# Nanobody design against a putative thioesterase from Mycobacteriales

Target sequence: MAEKSVVHTHRIPVRWSDFDMYRHMMNANYIELAQEARFAFAKDYFWSQDADFASVVRHLDVDFRYPLIWNGNHTVTVESQVTRVGNTSFTVYQEVKDTQGTVTCVIECVQVVVNEATQLPRPLTDKEKDILLNTAAVTVDE

Starting nanobody, numbered sequentially along the chain: EVQVVESGGGLVQPGGSLRLSCAASGFTFSEVYYFMAWYRQAPGNQHERVAIITSDGDAVYRDSVKGRFTISRDNAKNTGYLQMNSLKSEDTAVYYCATWVQSRGRPGPLKSYWGQGTQVTVSS

Predicted starting complex, target first:
């Protein structure tokens, strides 16, 4: 049976000014990198299918595992995967990787879809669930 | 070790019904976040997703089976189901159960598990 990964990958250029005096990526910048990757995820999977929607972040779980060290490399990789789809919400699991593939930070982000006019939560549409579930139906090669 | 095993396939006449089962072992539905899906493949065709259900109970169906098929699960029996009603000859295929699971503890990537398939044949 053929298996395909639907893990979204976004590469982000970074600068030495994103790092502190110890050459470590500043903690807040991991969150911003993860947010940029979720925006790219939405562009690649939803905007590309004419299915844009408004959402808000309800919860972030952030685990700083290893320092991301400035070594002259200008690119950081963020991998994103949908791990849960609920009635009004979905969860994106993210890994921030250095150039050697080391997971430096893990983020779990719960997003709630909202009606743009009222800003109140609304149920995901069948199309939105289908897109999210297709990205979540991932076979991991390991 | 984690496994899923399909059962309940068979030969039926058009308009008939079958209920497929997907028995899970090596994890307990109540202890994980999961997606559970049924796929099917007819000879010469690509795999297609028939239905998917989440651990929160939301389900999405392929258009061609909406209203005829129902995906469900019984966490107490650690088993998922596909109730197939009003079967048509075009439903003839090997049906596969697939699951994607994540521990409810620490966040991590989903792990996927596929069964070996069960044949469904709709002919008079």
């Amino acid at each position: 049976m053929a298996e395909k990964s639907v893990v979204h990958t976004h590469r982000i250029p970074v600068r030495w000014s994103d790092f502190d005096m110890y050459r470590h990526m500043m903690n807040a910048n991991y969150i911003e990198l993860a947010q940029e990757a979720r925006f790219a995820f939405a562009k690649d999977y939803f905007w590309s299918q004419d299915a844009d929607f408004a959402s808000v972040v309800r919860h972030l779980d952030v685990d700083f595992r290893y320092p991301l060290i400035w070594n002259g490399n200008h690119t950081v990789t963020v991998e994103s995967q949908v791990t849960r789809v609920g009635n009004t919400s979905f969860t994106v699991y993210q890994e921030v990787k250095d150039t050697q593939g080391t997971v430096t930070c893990v983020i779990e982000c719960v997003q709630v879809v909202v009606n743009e006019a009222t800003q109140l939560p609304r149920p995901l549409t069948d199309k939105e669930k289908d897109i999210l579930l297709n990205t979540a139906a991932v076979t991991v090669d390991e | 070790e984690v496994q899923v095993v399909e059962s309940g396939g068979g030969l039926v006449q058009p308009g008939g019904s079958l209920r497929l089962s997907c028995a899970a072992s090596g994890f307990t539905f109540s202890e994980v976040y999961y997606f559970m899906a049924w796929y099917r493949q007819a000879p010469g065709n690509q795999h297609e997703r028939v239905a998917i259900i989440t651990s929160d109970g939301d389900a999405v169906y392929r258009d061609s089976v909406k209203g005829r098929f129902t995906i469900s699960r019984d966490n107490a029996k650690n088993t998922g189901y596909l109730q197939m009603n009003s079967l048509k000859s075009e439903d003839t295929a090997v049906y596969y159960c697939a699951t994607w699971v994540q521990s409810r503890g620490r966040p991590g990537p989903l792990k996927s598990y596929w069964g070996q398939g069960t044949q469904v044949t709709v002919s008079s």

All structures and binding outcomes described here are computed predictions, not measurements.

## The binder's CDR loops

Step 1 makes P107A in CDR3 and is predicted to impair binding. Alanine frees the backbone from the constraint of the proline ring, but neither version is placed reliably on the target, so contacts cannot explain the result. The starting design remains the current lead.

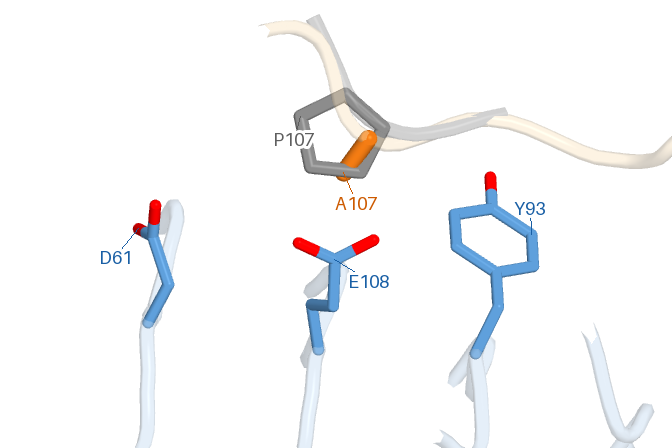
P107A is shown with target D61, Y93 and E108, with the old side chain in gray, the new one in orange and target residues in blue. Here and below, any dashes link polar atoms that lie close in one sampled model; a bond that most other predictions lack is treated as absent in the text.

Step 2, V60I+Q102Y+R106N+P109A, is predicted to be harmful. It enlarges a hydrophobic side chain in CDR2, while CDR3 gains an aromatic ring and loses a positive charge and a proline. The binding mode stays uncertain, and the mutations are dropped.

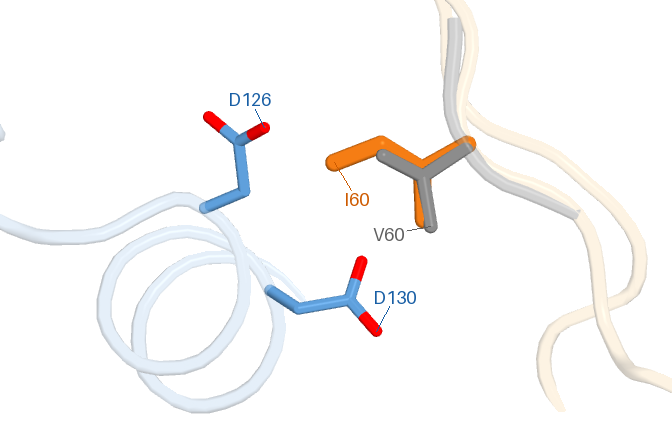
V60I appears with target D126 and D130, with the old binder overlaid on the new pose.

In step 3, F35L+P107S+S112T is predicted to impair binding. CDR1 trades a ring for a smaller aliphatic side chain, and CDR3 receives small hydroxyl-bearing residues. No dependable interface emerges to interpret, and the current lead stands.

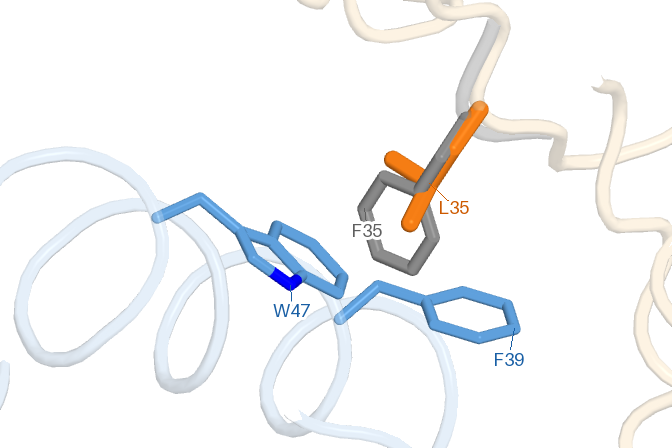
F35L is drawn with target F39 and W47, with the old binder superposed on the new pose.

Step 4 combines D56G+R106S+P107L+G108Y, a set predicted to be harmful. It removes charges from CDR2 and CDR3 and puts bulky side chains in place of a proline-glycine pair, a sequence that often forms turns. The nanobody still has no well-defined position on the target, and the set is discarded.

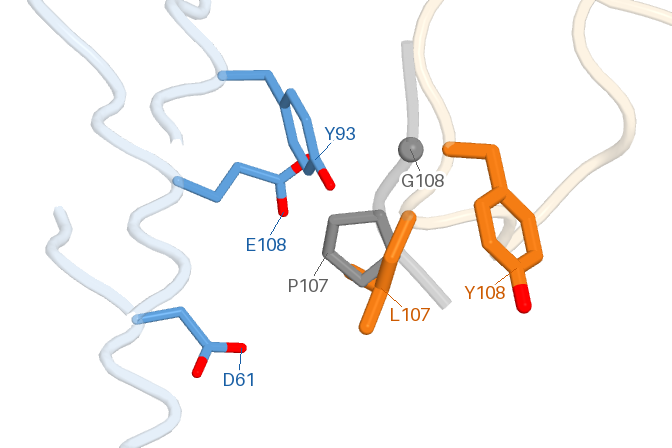
P107L+G108Y is shown with target D61, Y93 and E108.

Y33S+D58N+G108L+L110N, in step 5, is predicted to impair binding. CDR1 loses an aromatic ring, CDR2 loses a negative charge, and a leucine effectively moves along CDR3. Placement is too uncertain to suggest a cause, and none of these mutations is kept.

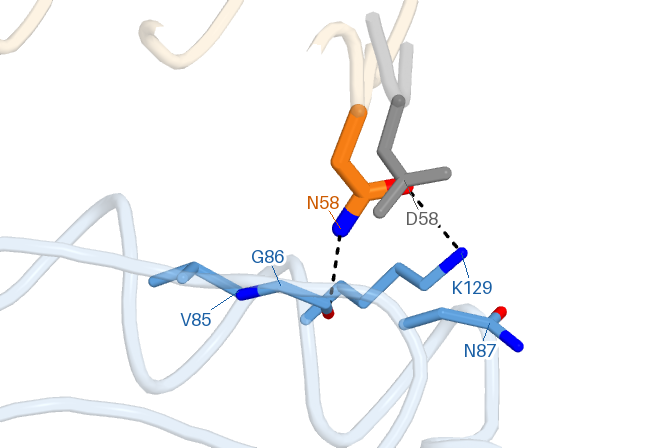
D58N is drawn with target V85, G86, N87 and K129.

Step 6 tests Y33N+F35K+I52F+S112T, which is predicted to be harmful. Polar residues replace aromatic ones in CDR1, CDR2 gains a ring, and CDR3 gains a methyl group. Again there are no trustworthy contacts to compare, and the starting design is still the current lead.

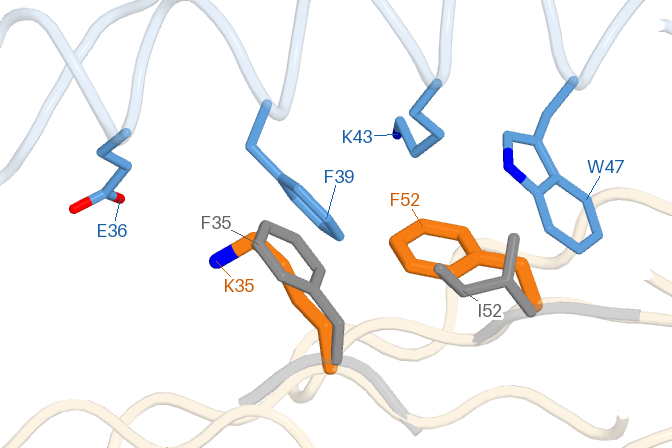
F35K+I52F appears with target E36, F39, K43 and W47, with the old binder overlaid on the new pose.

Step 7 tests Y33F+D58V+P109F, which is predicted to improve binding greatly. The nanobody now takes up a well-defined position. Binder F109 lies against target V7, V140 and the strand residues E79, S80, Q81, Y93 and E95. Binder V58 rests against target G86 in a loop and K129 in a helix, while binder F33 makes no consistent contact.

A phenyl ring offers a broader surface than proline, which plausibly lets it cover target Y93 and the carbon stretches of the neighboring polar side chains. Valine may similarly suit the aliphatic stem of target K129. The mutations arrive together, so this step cannot assign the gain to any one of them. All are carried forward in the current lead.

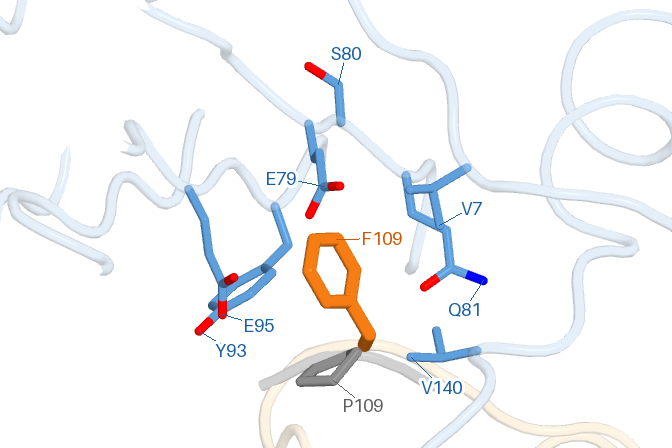
P109F is shown with target V7, E79, S80, Q81, Y93, E95 and V140.

## The target's strands and C-terminal tail

In step 8, Y34L+R106Y+F109L+L110F is predicted to impair binding severely. In the current lead, binder Y34 touches target T83, and binder R106 forms salt bridges with target E79 and E95, though it also sits near the like charge of target K97. Binder F109 covers the patch around target Y93, and binder L110 lies against target Q81 and T83, with its backbone hydrogen bonded to Q81.

The mutant can no longer be placed reliably. Losing the salt bridges, losing the ring at 109 or crowding position 110 could each contribute, and the set is rejected.

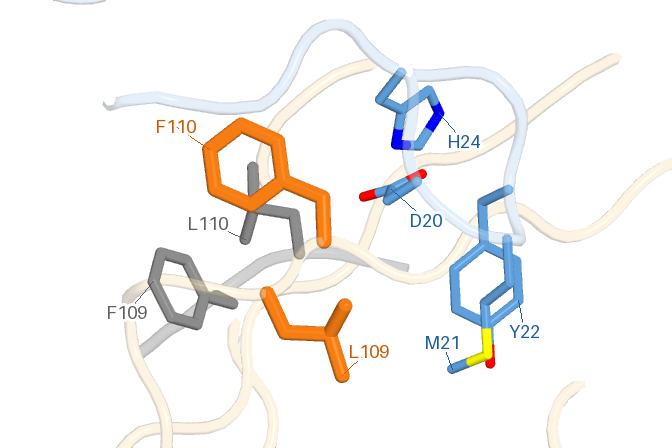
F109L+L110F is drawn with target D20, M21, Y22 and H24, with the old binder superposed on the new pose.

Step 9 makes the single CDR3 mutation R104Y, predicted to be harmful. The backbone of binder R104 hydrogen bonds to E142, the target's last residue, whereas Y104 has no lasting contact. Hydrogen bonds from binder S103 to target E142 and from binder W100 to the backbone of target V138 also disappear, as does the contact of binder D56 with target V85. Framework H47 of the binder newly touches target V140.

Because the original bond uses the backbone, tyrosine probably acts indirectly, perhaps by changing how CDR3 lies along the target's acidic tail. The current lead is unchanged.

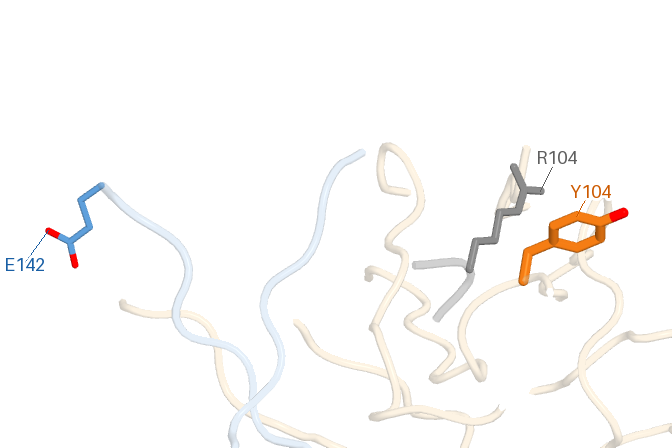
R104Y is shown with target E142.

A59T, in step 10, is predicted to be helpful. Neither alanine nor threonine at this CDR2 position touches the target consistently, but the adjacent binder residue V58 gains a contact with target N87. The branched threonine may adjust the local backbone, although the contacts do not establish a cause. T59 joins the current lead.

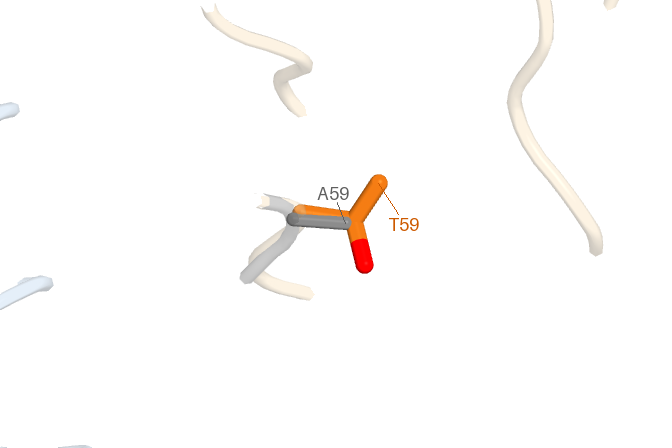
A59T is shown with no target residue near enough to draw.

Step 11 introduces P107L+G108M+L110V and is predicted to be very harmful. Beforehand, the backbone of binder P107 hydrogen bonds to target Y93, and binder G108 only grazes target T83 and Y93. Binder L110 sits against target Q81 and T83, and its backbone bonds to both target Q81 and the backbone of target V140.

Afterward the binding mode is undefined. Methionine may not fit where glycine lies close to the strands, or the shorter valine may cover them less well, but these effects cannot be separated. The mutations are dropped.

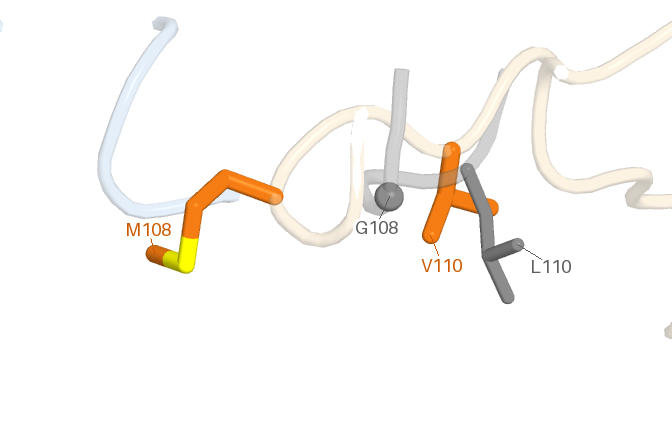
G108M+L110V appears with the old binder overlaid on the new pose and no target residue within drawing range.

Step 12 introduces M36L+S103R+R104K+P107A and is predicted to improve binding. Binder A107 lies against target Y93, replacing the backbone hydrogen bond made by proline. Binder R103 and K104 have no consistent contacts, so the bonds from these positions to target E142 are lost, along with one from the backbone of binder G105. Binder position 36 has no steady contact before or after.

The nanobody also shifts on the target. Binder F33 now meets target R84 while binder Y34 leaves it, binder F35 and V58 both reach target V85, and V58 leaves target N87. Closer packing around target V85 may outweigh the lost bonds to the tail. P107A alone is predicted to be harmful in the starting design, so its effect may depend on context, or the other mutations may compensate for it. The whole set enters the current lead.

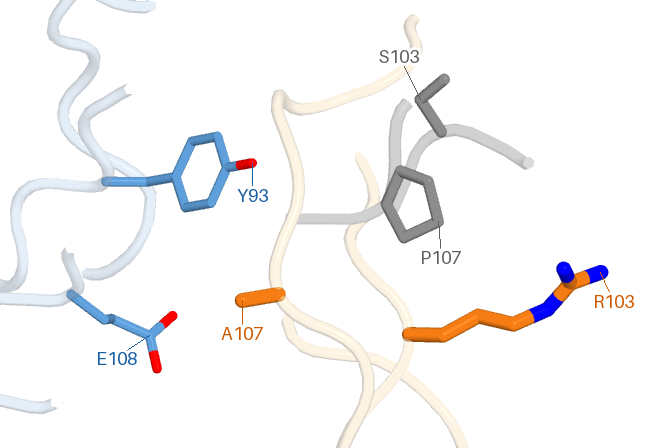
S103R+P107A is drawn with target Y93 and E108, with the old binder superposed on the new pose.

## The patches around target R84 and Y93

In step 13, T54V+V58W+W100M+F109N is predicted to impair binding sharply. In the current lead, binder T54 hydrogen bonds to the backbone of target V85 and touches target L133, while binder V58 nestles against target V85, G86 and K129. Binder W100 bonds to the backbone of target A136 and lies along target A137 and V138. Binder F109 covers target V7, E79, Q81, Y93 and E95.

The mutant has no reliable placement. Valine lacks the threonine hydroxyl, methionine lacks the indole NH, tryptophan may be too large at 58, and asparagine offers little nonpolar surface. Any of these could matter, and none is retained.

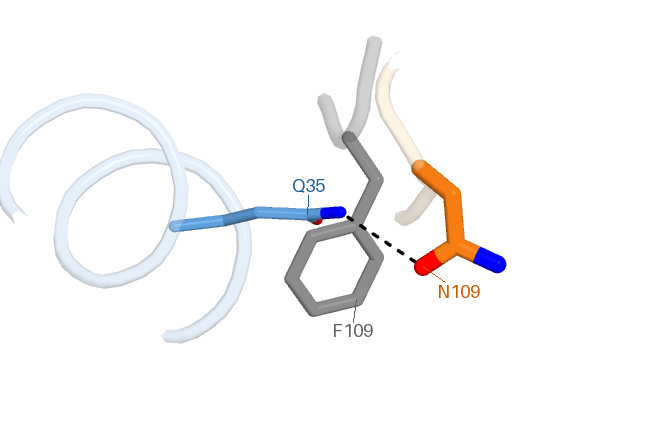
F109N appears with target Q35, with the old binder overlaid on the new pose.

Step 14, D56W in CDR2, is predicted to be harmful. Binder D56 forms a salt bridge with target R84 and touches target G86. Tryptophan contacts both residues but cannot pair with the arginine's charge as a carboxylate does. Elsewhere, binder V58 regains target N87 and binder Q102 hydrogen bonds to target E108, while binder W100 loses its bond to the backbone of target A136. The charge pair seems to be worth more here than added bulk, and the current lead keeps D56.

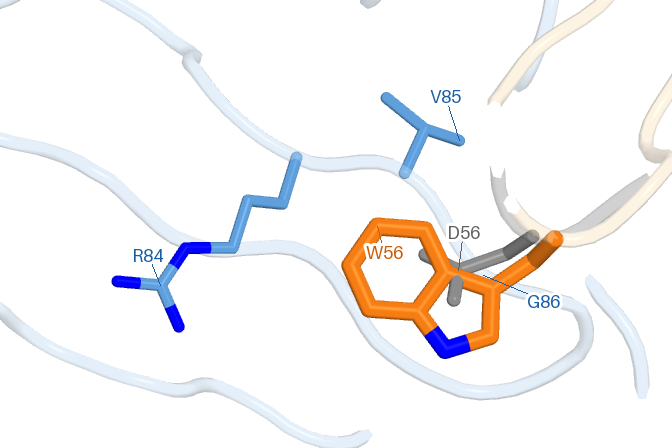
D56W is shown with target R84, V85 and G86.

F33L+F35L+A107S+F109L, in step 15, is predicted to be strongly harmful. Binder F33 rests against target R84, and binder F35 spans target T83, R84 and V85 on a strand and L133 and A136 on a helix. Binder A107 and F109 both meet target Y93, with F109 extending over the surrounding patch.

With leucines replacing the rings and a hydroxyl added at 107, the nanobody loses its defined position. This suggests that hydrophobicity alone may not substitute for flat aromatic surface, although no single mutation can be blamed. The current lead stands.

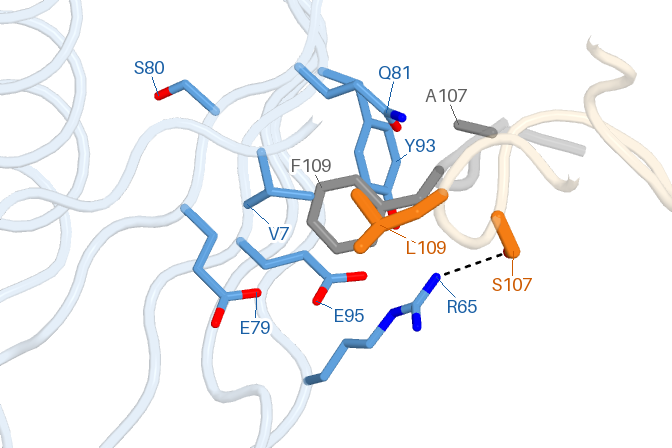
A107S+F109L is drawn with target V7, R65, E79, S80, Q81, Y93 and E95.

Step 16 makes F109N alone and is predicted to impair binding greatly. Binder N109 still touches target Y93 and forms a hydrogen bond to target Q81, but it gives up the ring's contacts with target V7, E79 and E95. Target E108 gains a hydrogen bond from binder Q102 and a contact with binder A107, which do not make up the difference. With position 109 isolated, the likely lesson is that broad coverage of this patch matters more than a polar bond to it. F109 stays.

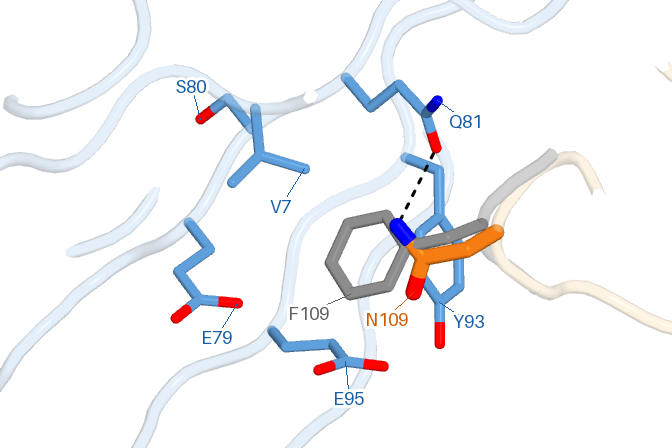
F109N is shown with target V7, E79, S80, Q81, Y93 and E95.

## The whole interface

The best design overall comes from step 12 and carries Y33F+M36L+D58V+A59T+S103R+R104K+P107A+P109F. Together these mutations are predicted to improve binding greatly over the start, and the interface is modelled with confidence.

Final nanobody: EVQVVESGGGLVQPGGSLRLSCAASGFTFSEVFYFLAWYRQAPGNQHERVAIITSDGVTVYRDSVKGRFTISRDNAKNTGYLQMNSLKSEDTAVYYCATWVQRKGRAGFLKSYWGQGTQVTVSS

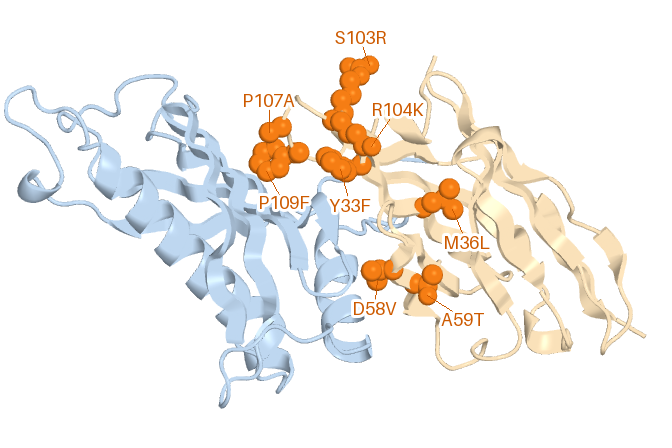
The final complex is shown with the target in pale blue, the binder in pale orange and the side chains that differ from the start as orange spheres.

The predictions favor a binder that covers the target's strands and also reaches the neighboring helix and tail. The clearest preference is for phenylalanine at binder position 109, over target Y93 and its neighbors, flanked by a small A107 and by L110 against target Q81 and T83. Aspartate at binder position 56, paired with target R84, also has support from a single mutation.

Other preferences rest on combined mutations or on contacts alone. They include aromatic binder residues at 33 and 35 near target R84, a compact hydrophobic V58, and T54 and W100 as hydrogen bond donors to the target backbone. Binder I52 and V60 supply nonpolar surface for target L133. In the binder's framework, R49 pairs with target D130 and bonds to N134, H47 bonds to target D141, and H47, Y96 and W114 gather around target M1.

The predictions argue against a small polar residue at binder position 109, trading the charge at 56 for bulk, tyrosine at 104, and replacing several interface rings at once. Hydrogen bonds to target E142 appear dispensable when the packing across the strands is preserved.